# Reshaping a minibinder's interface with a bacterial dUTPase

The target is deoxyuridine 5'-triphosphate nucleotidohydrolase from Xanthomonas oryzae pv. oryzae, an enzyme that hydrolyzes dUTP to dUMP. The site spans several strands and their neighboring loops, which a 71-residue minibinder meets with helix 3, helix 4 and the loop between them.

Target sequence: MSTPTQSLQVKLLDPRFGDLWPLPAYATESSAGMDLRAALEAPMTLQPGDAALIPSGIAIHLADPQLCAVILPRSGLGHRHGIVLGNGTGLIDADYQGPLLISTWNRGREAFTIEPGDRIAQLVILPIVRAGLQVVDTFVDSARGAGGFGHTGVR

Starting binder: SIEEIFKAFEGFSDRKKYAKALYKALQELLKDKGIDTEQLKFLYKYVERSKMDKEDITKAFKYYLKQVLNR

Folding the sequences together gives this model.
């Protein structure tokens, strides 16, 4: 069973796509994200604590304001090697058309070398809801309970 | 100012001359602020071999500067 595919405009900014590199793709039918590759010319070593903006070699245009895109770490690199995003999560607005640059941070304790074409992050397309604010003095009480709204989860 | 730098070179038609002019001007600006310019140099070198047009180049440098300077 296939999920309907949202069309995504993509601009290929690196000549290695279509030759050395396939287009970004979902790895499996159930993958939530497409891997992003490091568009490097030569290996880049990040020392512990270093961050760098690494080109992905693409730009996208969502156009639909009910969508956003996020750049997220790959779990293996993040957990085992400490390679995560320096800006936490790379949020991409629907009208952004510029090159995607991956803020890559080595939070680990050892140097890590990124090779040209390594898959260093993933891109996820998400539906969003834009909020219109309704300013109120009070909230209408929710269904009654001893714990009330907002305190049912312990943290 | 940063806006003035981008405006000064927007009339360049050649993307590589545009990128080089931006790079040199931004490099001076960042050095004056005591900010390391190695990442800017890396970005400029990538721009030269990429398929980026002037608009792409502008957006890439602006995005980089936003991350480094908080605008």
């Amino acid at each position: 069973m296939s999920t309907p595919t949202q069309s995504l405009q993509v601009k290929l900014l690196d000549p290695r796509f279509g030759d050395l590199w396939p287009l970004p793709a979902y790895a499996t039918e159930s993958s939530a994200g497409m891997d992003l590759r490091a568009a490097l010319e030569a290996p880049m070593t990040l020392q512990p604590g270093d961050a760098a903006l690494i080109p992905s070699g693409i730009a996208i245009h969502l156009a639909d304001p009910q969508l956003c895109a996020v750049i997220l770490p790959r779990s293996g690199l993040g957990h085992r090697h400490g390679i995560v995003l320096g800006n936490g999560t790379g949020l991409i607005d629907a009208d952004y058309q510029g090159p995607l640059l991956i803020s890559t941070w080595n939070r680990g304790r050892e140097a890590f070398t990124i090779e040209p074409g390594d898959r260093i992050a993933q891109l996820v397309i998400l539906p969003i809801v834009r909020a219109g604010l309704q300013v109120v003095d009070t909230f209408v009480d929710s269904a009654r309970g001893a714990g009330g709204f907002g305190h049912t989860g312990v943290r | 100012s940063i806006e003035e730098i981008f405006k000064a070179f927007e009339g360049f038609s050649d993307r590589k001359k545009y990128a080089k002019a931006l790079y040199k001007a931004l490099q001076e600006l960042l050095k004056d602020k005591g900010i390391d310019t190695e990442q800017l140099k890396f970005l400029y070198k990538y721009v030269e071999r990429s398929k980026m047009d002037k608009e792409d180049i502008t957006k890439a440098f602006k995005y980089y500067l936003k991350q480094v300077l908080n605008r």

All structures and binding changes here come from calculations on predicted interfaces, not from measurements. Each step modifies the baseline, meaning the best design so far. Target residues are labeled as such, and all others belong to the binder.

## Helix 4 and the flanking salt bridges

Step 1 substitutes D to M at position 56 and Y to E at position 64, both in helix 4. D56 forms a salt bridge with target K11 and touches target P99, while Y64 rests on target L53. The calculation strongly disfavors the pair, and no reliable binding pose emerges. Losing a charge pair and placing a carboxylate beside leucine could both contribute.

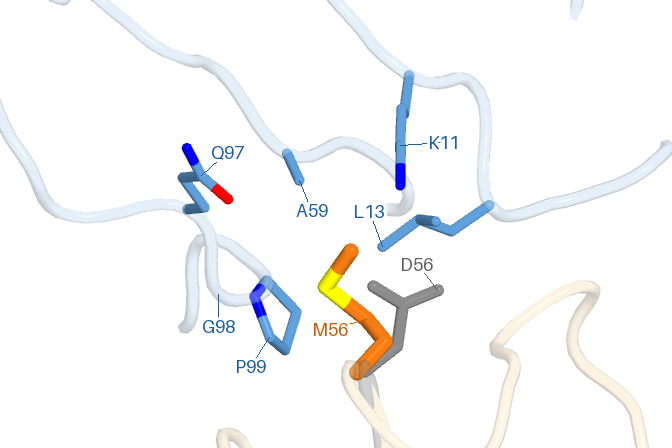
D to M at position 56 near target K11, L13 and P99, with the old side chain gray, the new one orange and target residues blue. In every panel, a dashed line is a polar contact in that particular model; the text counts only contacts that most of the models share.

Step 2 combines R to K at position 49, in helix 3, with Q to F at position 67, in helix 4. R49 pairs with target E41, and Q67 touches target L53. Predicted binding is essentially unchanged, so the starting design stays. Lysine keeps the salt bridge and F67 extends to target N87 and S103, but Q39 loses its hydrogen bond to the target backbone, perhaps offsetting any gain.

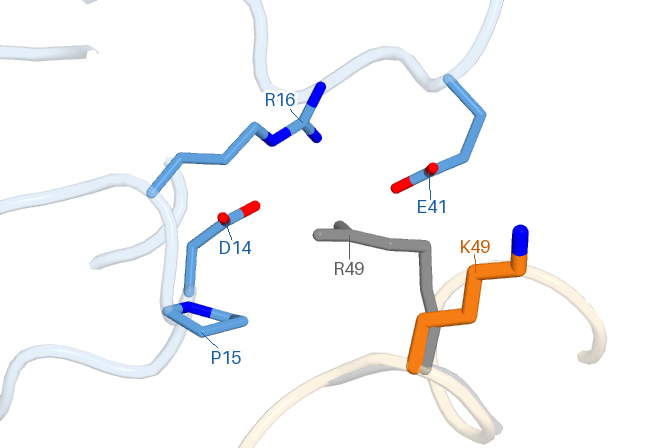
R to K at position 49, with target D14, R16 and E41.

Step 3 makes K to F at position 59, A to F at position 60 and Q to F at position 67. The original residues touch target G98, P99 and L53, respectively. The modelled interface deteriorates, and the set is dropped. F59 still meets target G98, F60 adds target P55 and L101, and F67 spreads as before. Y46 loses its packing against target D14, but the contacts offer no clear explanation.

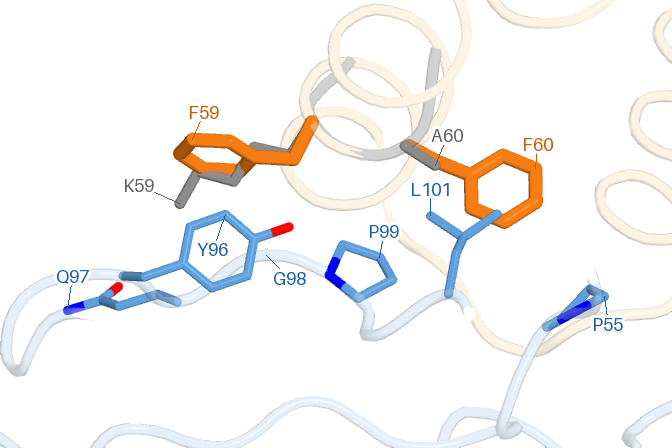
A to F at position 60 and K to F at position 59, with target P55, G98, P99 and L101.

## The strand around target L53 and the binder's connecting loop

Step 4 pairs Q to Y at position 39 with S to L at position 50. Q39, in helix 3, lies against target A52 and L53 and hydrogen-bonds to the latter's backbone, while loop residue S50 only grazes target L13. This is predicted to weaken binding greatly and is discarded. With no dependable pose, one can only suspect that the larger side chains fit poorly.

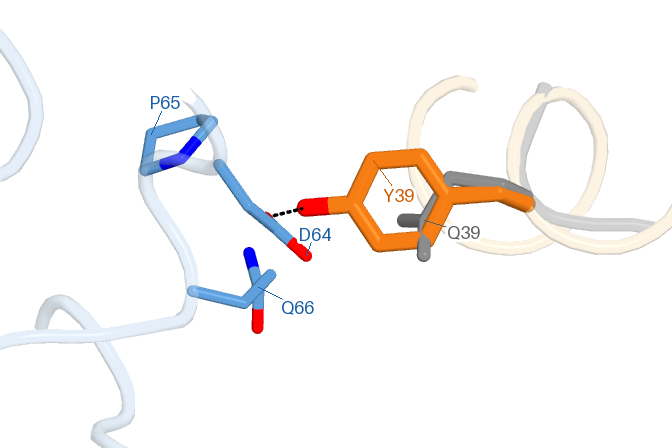
Q to Y at position 39, with the binders superposed and target D64, P65 and Q66 drawn.

Step 5 changes helix 4: E to Y at position 55, Y to V at position 64 and Q to I at position 67. E55 has no stable partner, and the other two touch target L53. The modelled interface improves, making this the baseline. Y55 reaches target Q97, while V64, I67 and now Y63 gather around target L53. Aliphatic side chains plausibly suit that leucine, though no single substitution can take the credit.

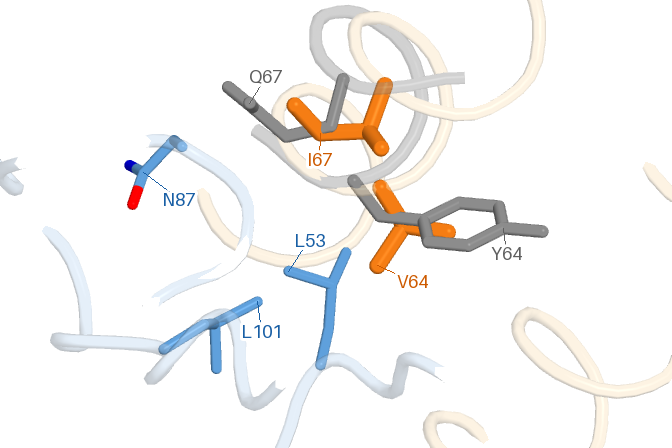
Y to V at position 64 and Q to I at position 67, with target L53, N87 and L101.

Step 6 introduces R to Y at position 49, S to F at position 50 and Y to I at position 63. R49 pairs with target E41, S50 skims target L13 and P15, and Y63 covers target L53 and L101. The combination is heavily disfavored by the calculation and is dropped. The binder cannot be placed reliably, possibly because of the lost salt bridge or crowding in the loop.

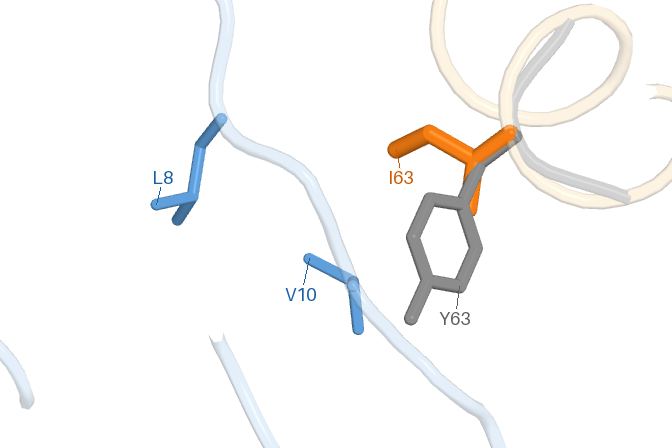
Y to I at position 63, with the binders superposed and target L8 and V10 drawn.

Step 7 makes K to E at positions 16 and 20, which sit in helix 2 without steady target contact, and I to Q at position 67, against target L53. The calculation sees little difference, and the baseline stands. Neither glutamate engages the target, and Q67 still touches the leucine, suggesting that isoleucine is not essential to the earlier gain.

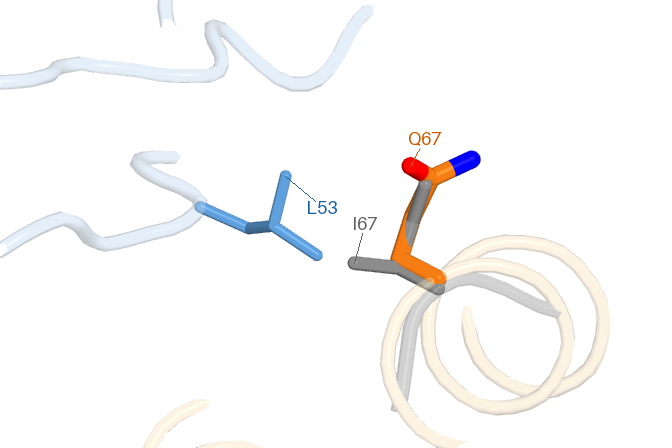
I to Q at position 67 beside target L53.

Step 8 tries Q to V at position 39, S to F at position 50 and D to L at position 56. Q39 bonds to the backbone of target L53, S50 brushes target L13 and P15, and D56 pairs with target K11. Predicted binding weakens sharply, so none is kept. No trustworthy pose remains. Valine and leucine cannot make those polar interactions, which may compound the effect of bulk at position 50.

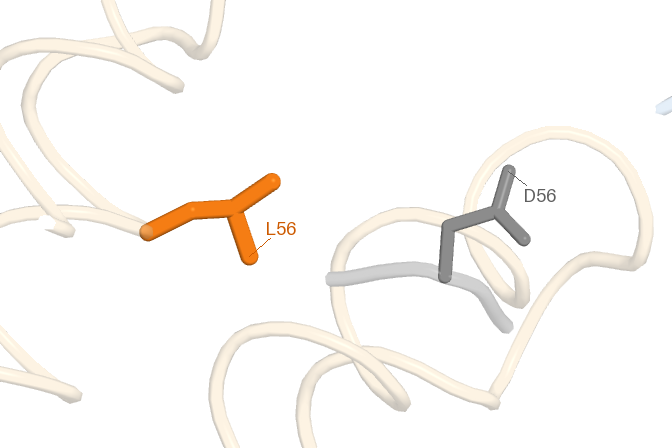
D to L at position 56, with the binders superposed.

Step 9 substitutes D to E at position 56 and I to F at position 67. D56 contacts target K11, L13 and P99, and I67 sits on target L53. The modelled interface holds level, leaving the baseline in place. E56 preserves the salt bridge and packing, and F67 adds target A51 and A52. Set beside the methionine and leucine variants, this suggests that charge matters at position 56.

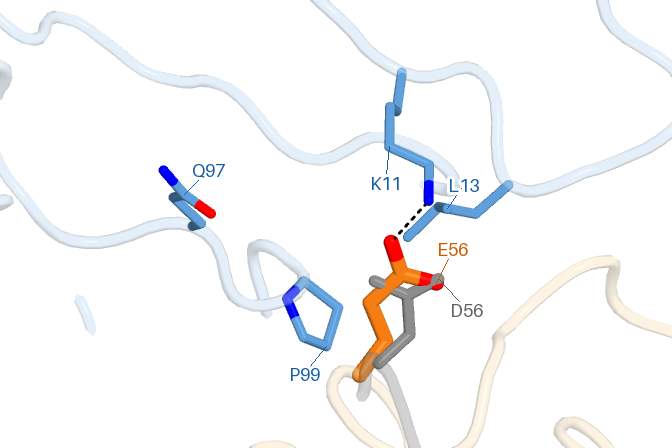
D to E at position 56, with target K11, L13 and P99.

## Around target L13, D14 and P15

Step 10 brings Q to N at position 39, K to L at position 51 and Y to D at position 55. Q39 bonds to target L53, loop residue K51 lies over target L13 and P15, and Y55 touches target Q97. Predicted binding hardly moves, and the baseline stays. N39 keeps the hydrogen bond, D55 disengages, and L51 adds target D14. Position 51 bonds to target L13 backbone to backbone, which probably explains its tolerance.

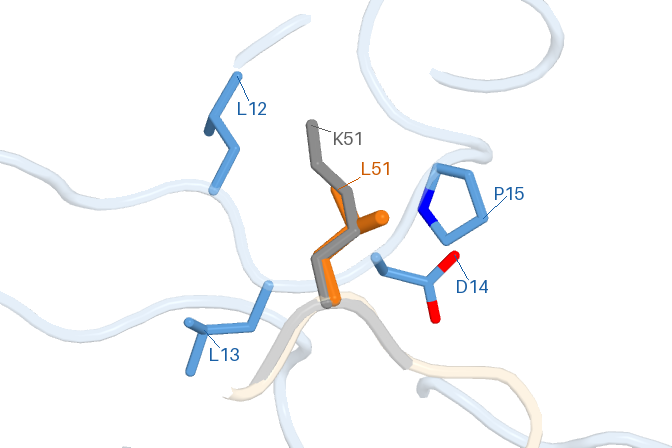
K to L at position 51, with target L13, D14 and P15.

Step 11 makes Y to L at position 46, D to E at position 53 and Y to H at position 55. Y46, in helix 3, hydrogen-bonds to target D14 and lies against target A39 and P55. Loop residue D53 pairs with target K11, and Y55 meets target Q97. The calculation strongly disfavors this set, which is dropped. No convincing pose is found, and losing the ring at position 46 is one plausible cause.

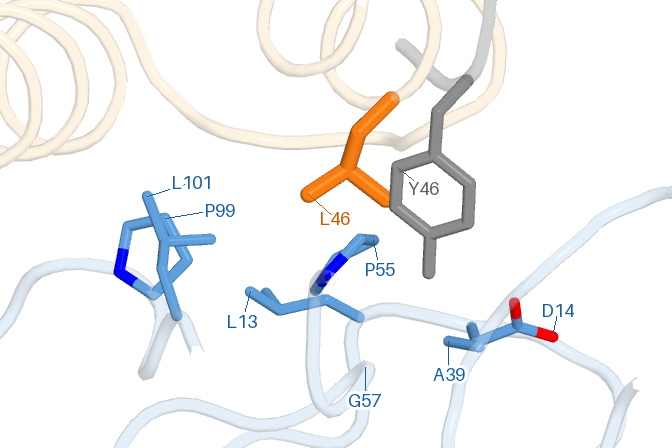
Y to L at position 46, with target D14, A39 and P55.

Step 12 couples K to L at position 51, over target L13 and P15, with Y to N at position 55, beside target Q97. The calculation is indifferent, so neither carries forward. L51 again retains the backbone bond, and N55 has no lasting contact. The tyrosine's contact with target Q97 therefore seems to contribute little.

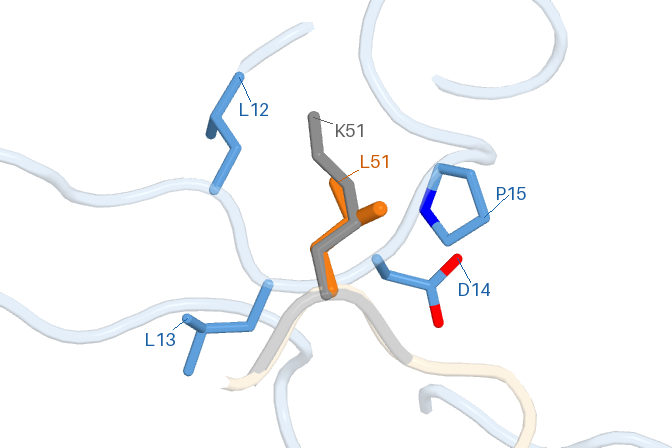
K to L at position 51 alongside target L12 through P15.

Step 13 joins Y to L at position 46 with S to M at position 50. Y46 spans target D14, A39 and P55, whereas S50 scarcely reaches target L13 and P15. The modelled interface deteriorates severely, leaving no credible pose, and the baseline remains. Both leucine at 46 and bulk at 50 recur in large losses, so either may be responsible.

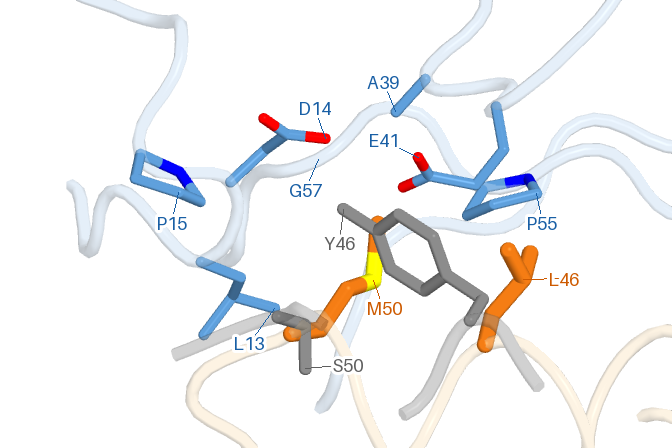
Y to L at position 46 and S to M at position 50, with target L13, D14, A39 and P55.

## The helices facing target L53, P55 and L101

Step 14 makes I to F at position 67, on target L53, and R to Q at position 71, the terminal residue, which has no regular partner. The pair is slightly favored by the calculation and becomes the baseline. F67 covers target A51 as well as L53, while Q71 stays free. The broader ring may help, but its appearances in neutral steps argue for caution.

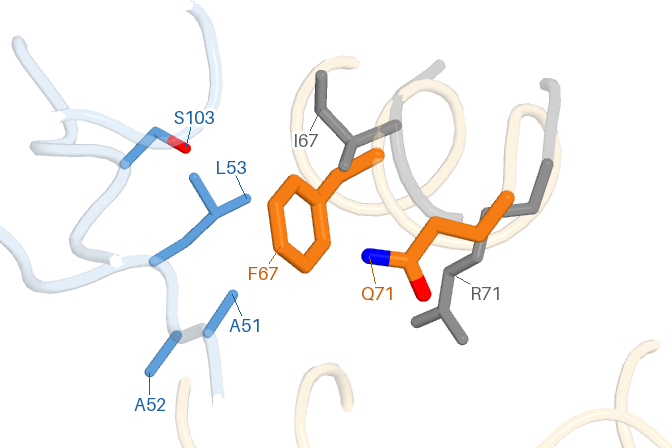
I to F at position 67 and R to Q at position 71, with target A51, A52 and L53.

Step 15 substitutes K to R at position 51 and Y to Q at position 63. K51 contacts target L13 and P15, and Y63 leans on target L53 and L101. This is predicted to strengthen binding, and both carry forward. R51 keeps lysine's contacts. Q63 still touches target L101 and now hydrogen-bonds to target Y96 and the backbone of target P99. The amide, both donor and acceptor, is the likelier contributor, although it is not tested alone.

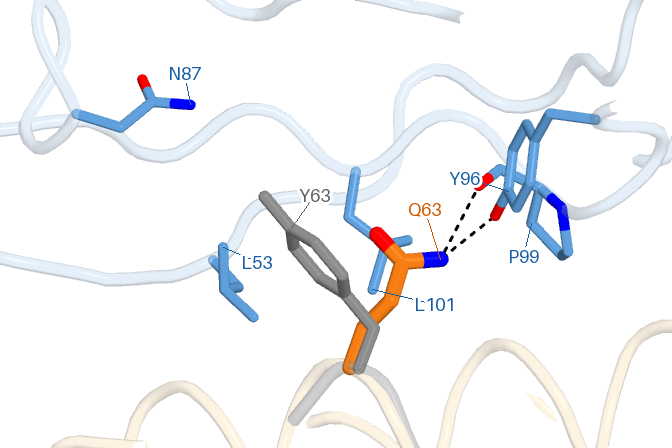
Y to Q at position 63, with target Y96, P99 and L101.

Step 16 tries K to S at position 59, against target G98, and V to Q at position 64, against target L53. Computed binding is about the same, and the baseline holds. Both new residues make only glancing contact. Q39 shifts its hydrogen bond to the backbone of target A51 and R49 gains a salt bridge to target D14, which may compensate.

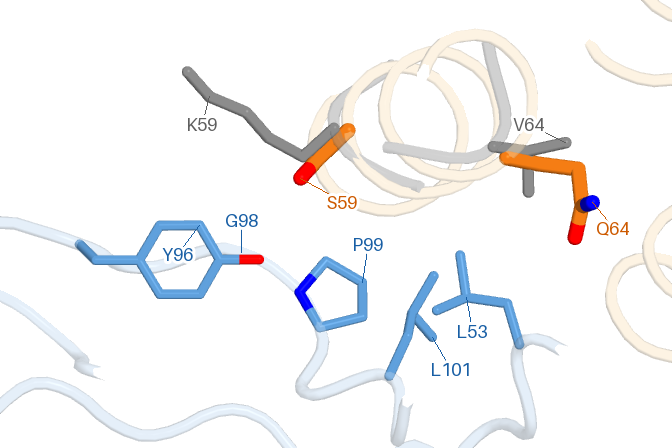
K to S at position 59 and V to Q at position 64, with target L53, Y96 and G98.

Step 17 pairs Y to D at position 55 with A to F at position 60. Y55 touches target Q97, and A60 just reaches target P99 and L101. The modelled interface neither improves nor deteriorates appreciably, so neither is adopted. D55 loses contact, while F60 settles against target P99 and L101. Q39 and D56 lose some packing, so the ring may simply trade one contact for another.

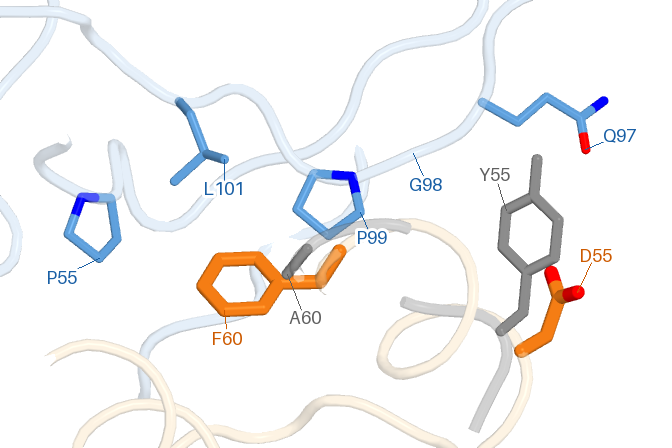
A to F at position 60 and Y to D at position 55, with target Q97, P99 and L101.

Step 18 alters helix 3: F to Q at position 42, Y to F at position 46 and R to K at position 49. F42 covers target L40, M44 and P55, Y46 bonds to target D14, and R49 pairs with target E41. Predicted binding stays level, and the baseline is retained. Q42 merely brushes target M44, K49 keeps the salt bridge, and F46 keeps tyrosine's packing while adding target G57. At position 46, the ring apparently matters more than the hydroxyl.

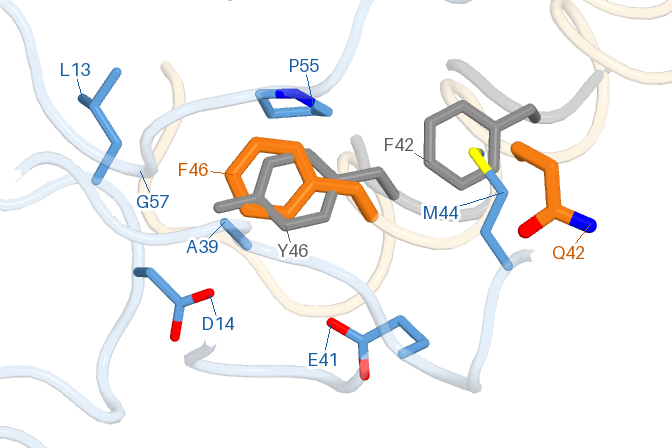
Y to F at position 46 and F to Q at position 42, with target D14, M44, P55 and G57.

## The whole interface

The best design comes from step 15 and is strongly favored over the start by the calculation. It carries R51, Y55, Q63, V64, F67 and Q71.

Final binder: SIEEIFKAFEGFSDRKKYAKALYKALQELLKDKGIDTEQLKFLYKYVERSRMDKYDITKAFKQVLKFVLNQ

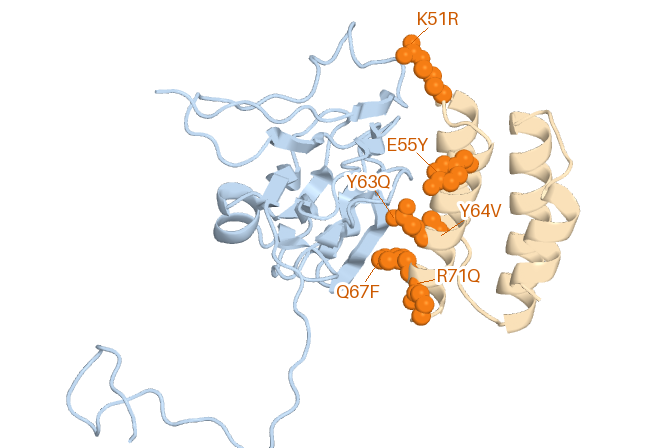
The final complex, with the target pale blue, the binder pale orange and side chains that differ from the start as orange spheres.

The predictions favor an aromatic ring at position 46 over target A39 and P55, acidic residues at 53 and 56 beside target K11, and a positive charge at 49 facing target E41. They also favor amides that reach the target's backbone: glutamine or asparagine at 39, and glutamine at 63. Valine at 64 and phenylalanine at 67 suit target L53, although glutamine is tolerated at either. Positions 42, 51, 55 and 59 accept quite different side chains.

The combinations to avoid, by these predictions, put a bulky residue at 50, leucine at 46 or a hydrophobic residue at 56, or crowd helix 4 with phenylalanines. Since every step combines substitutions, these preferences remain inferences.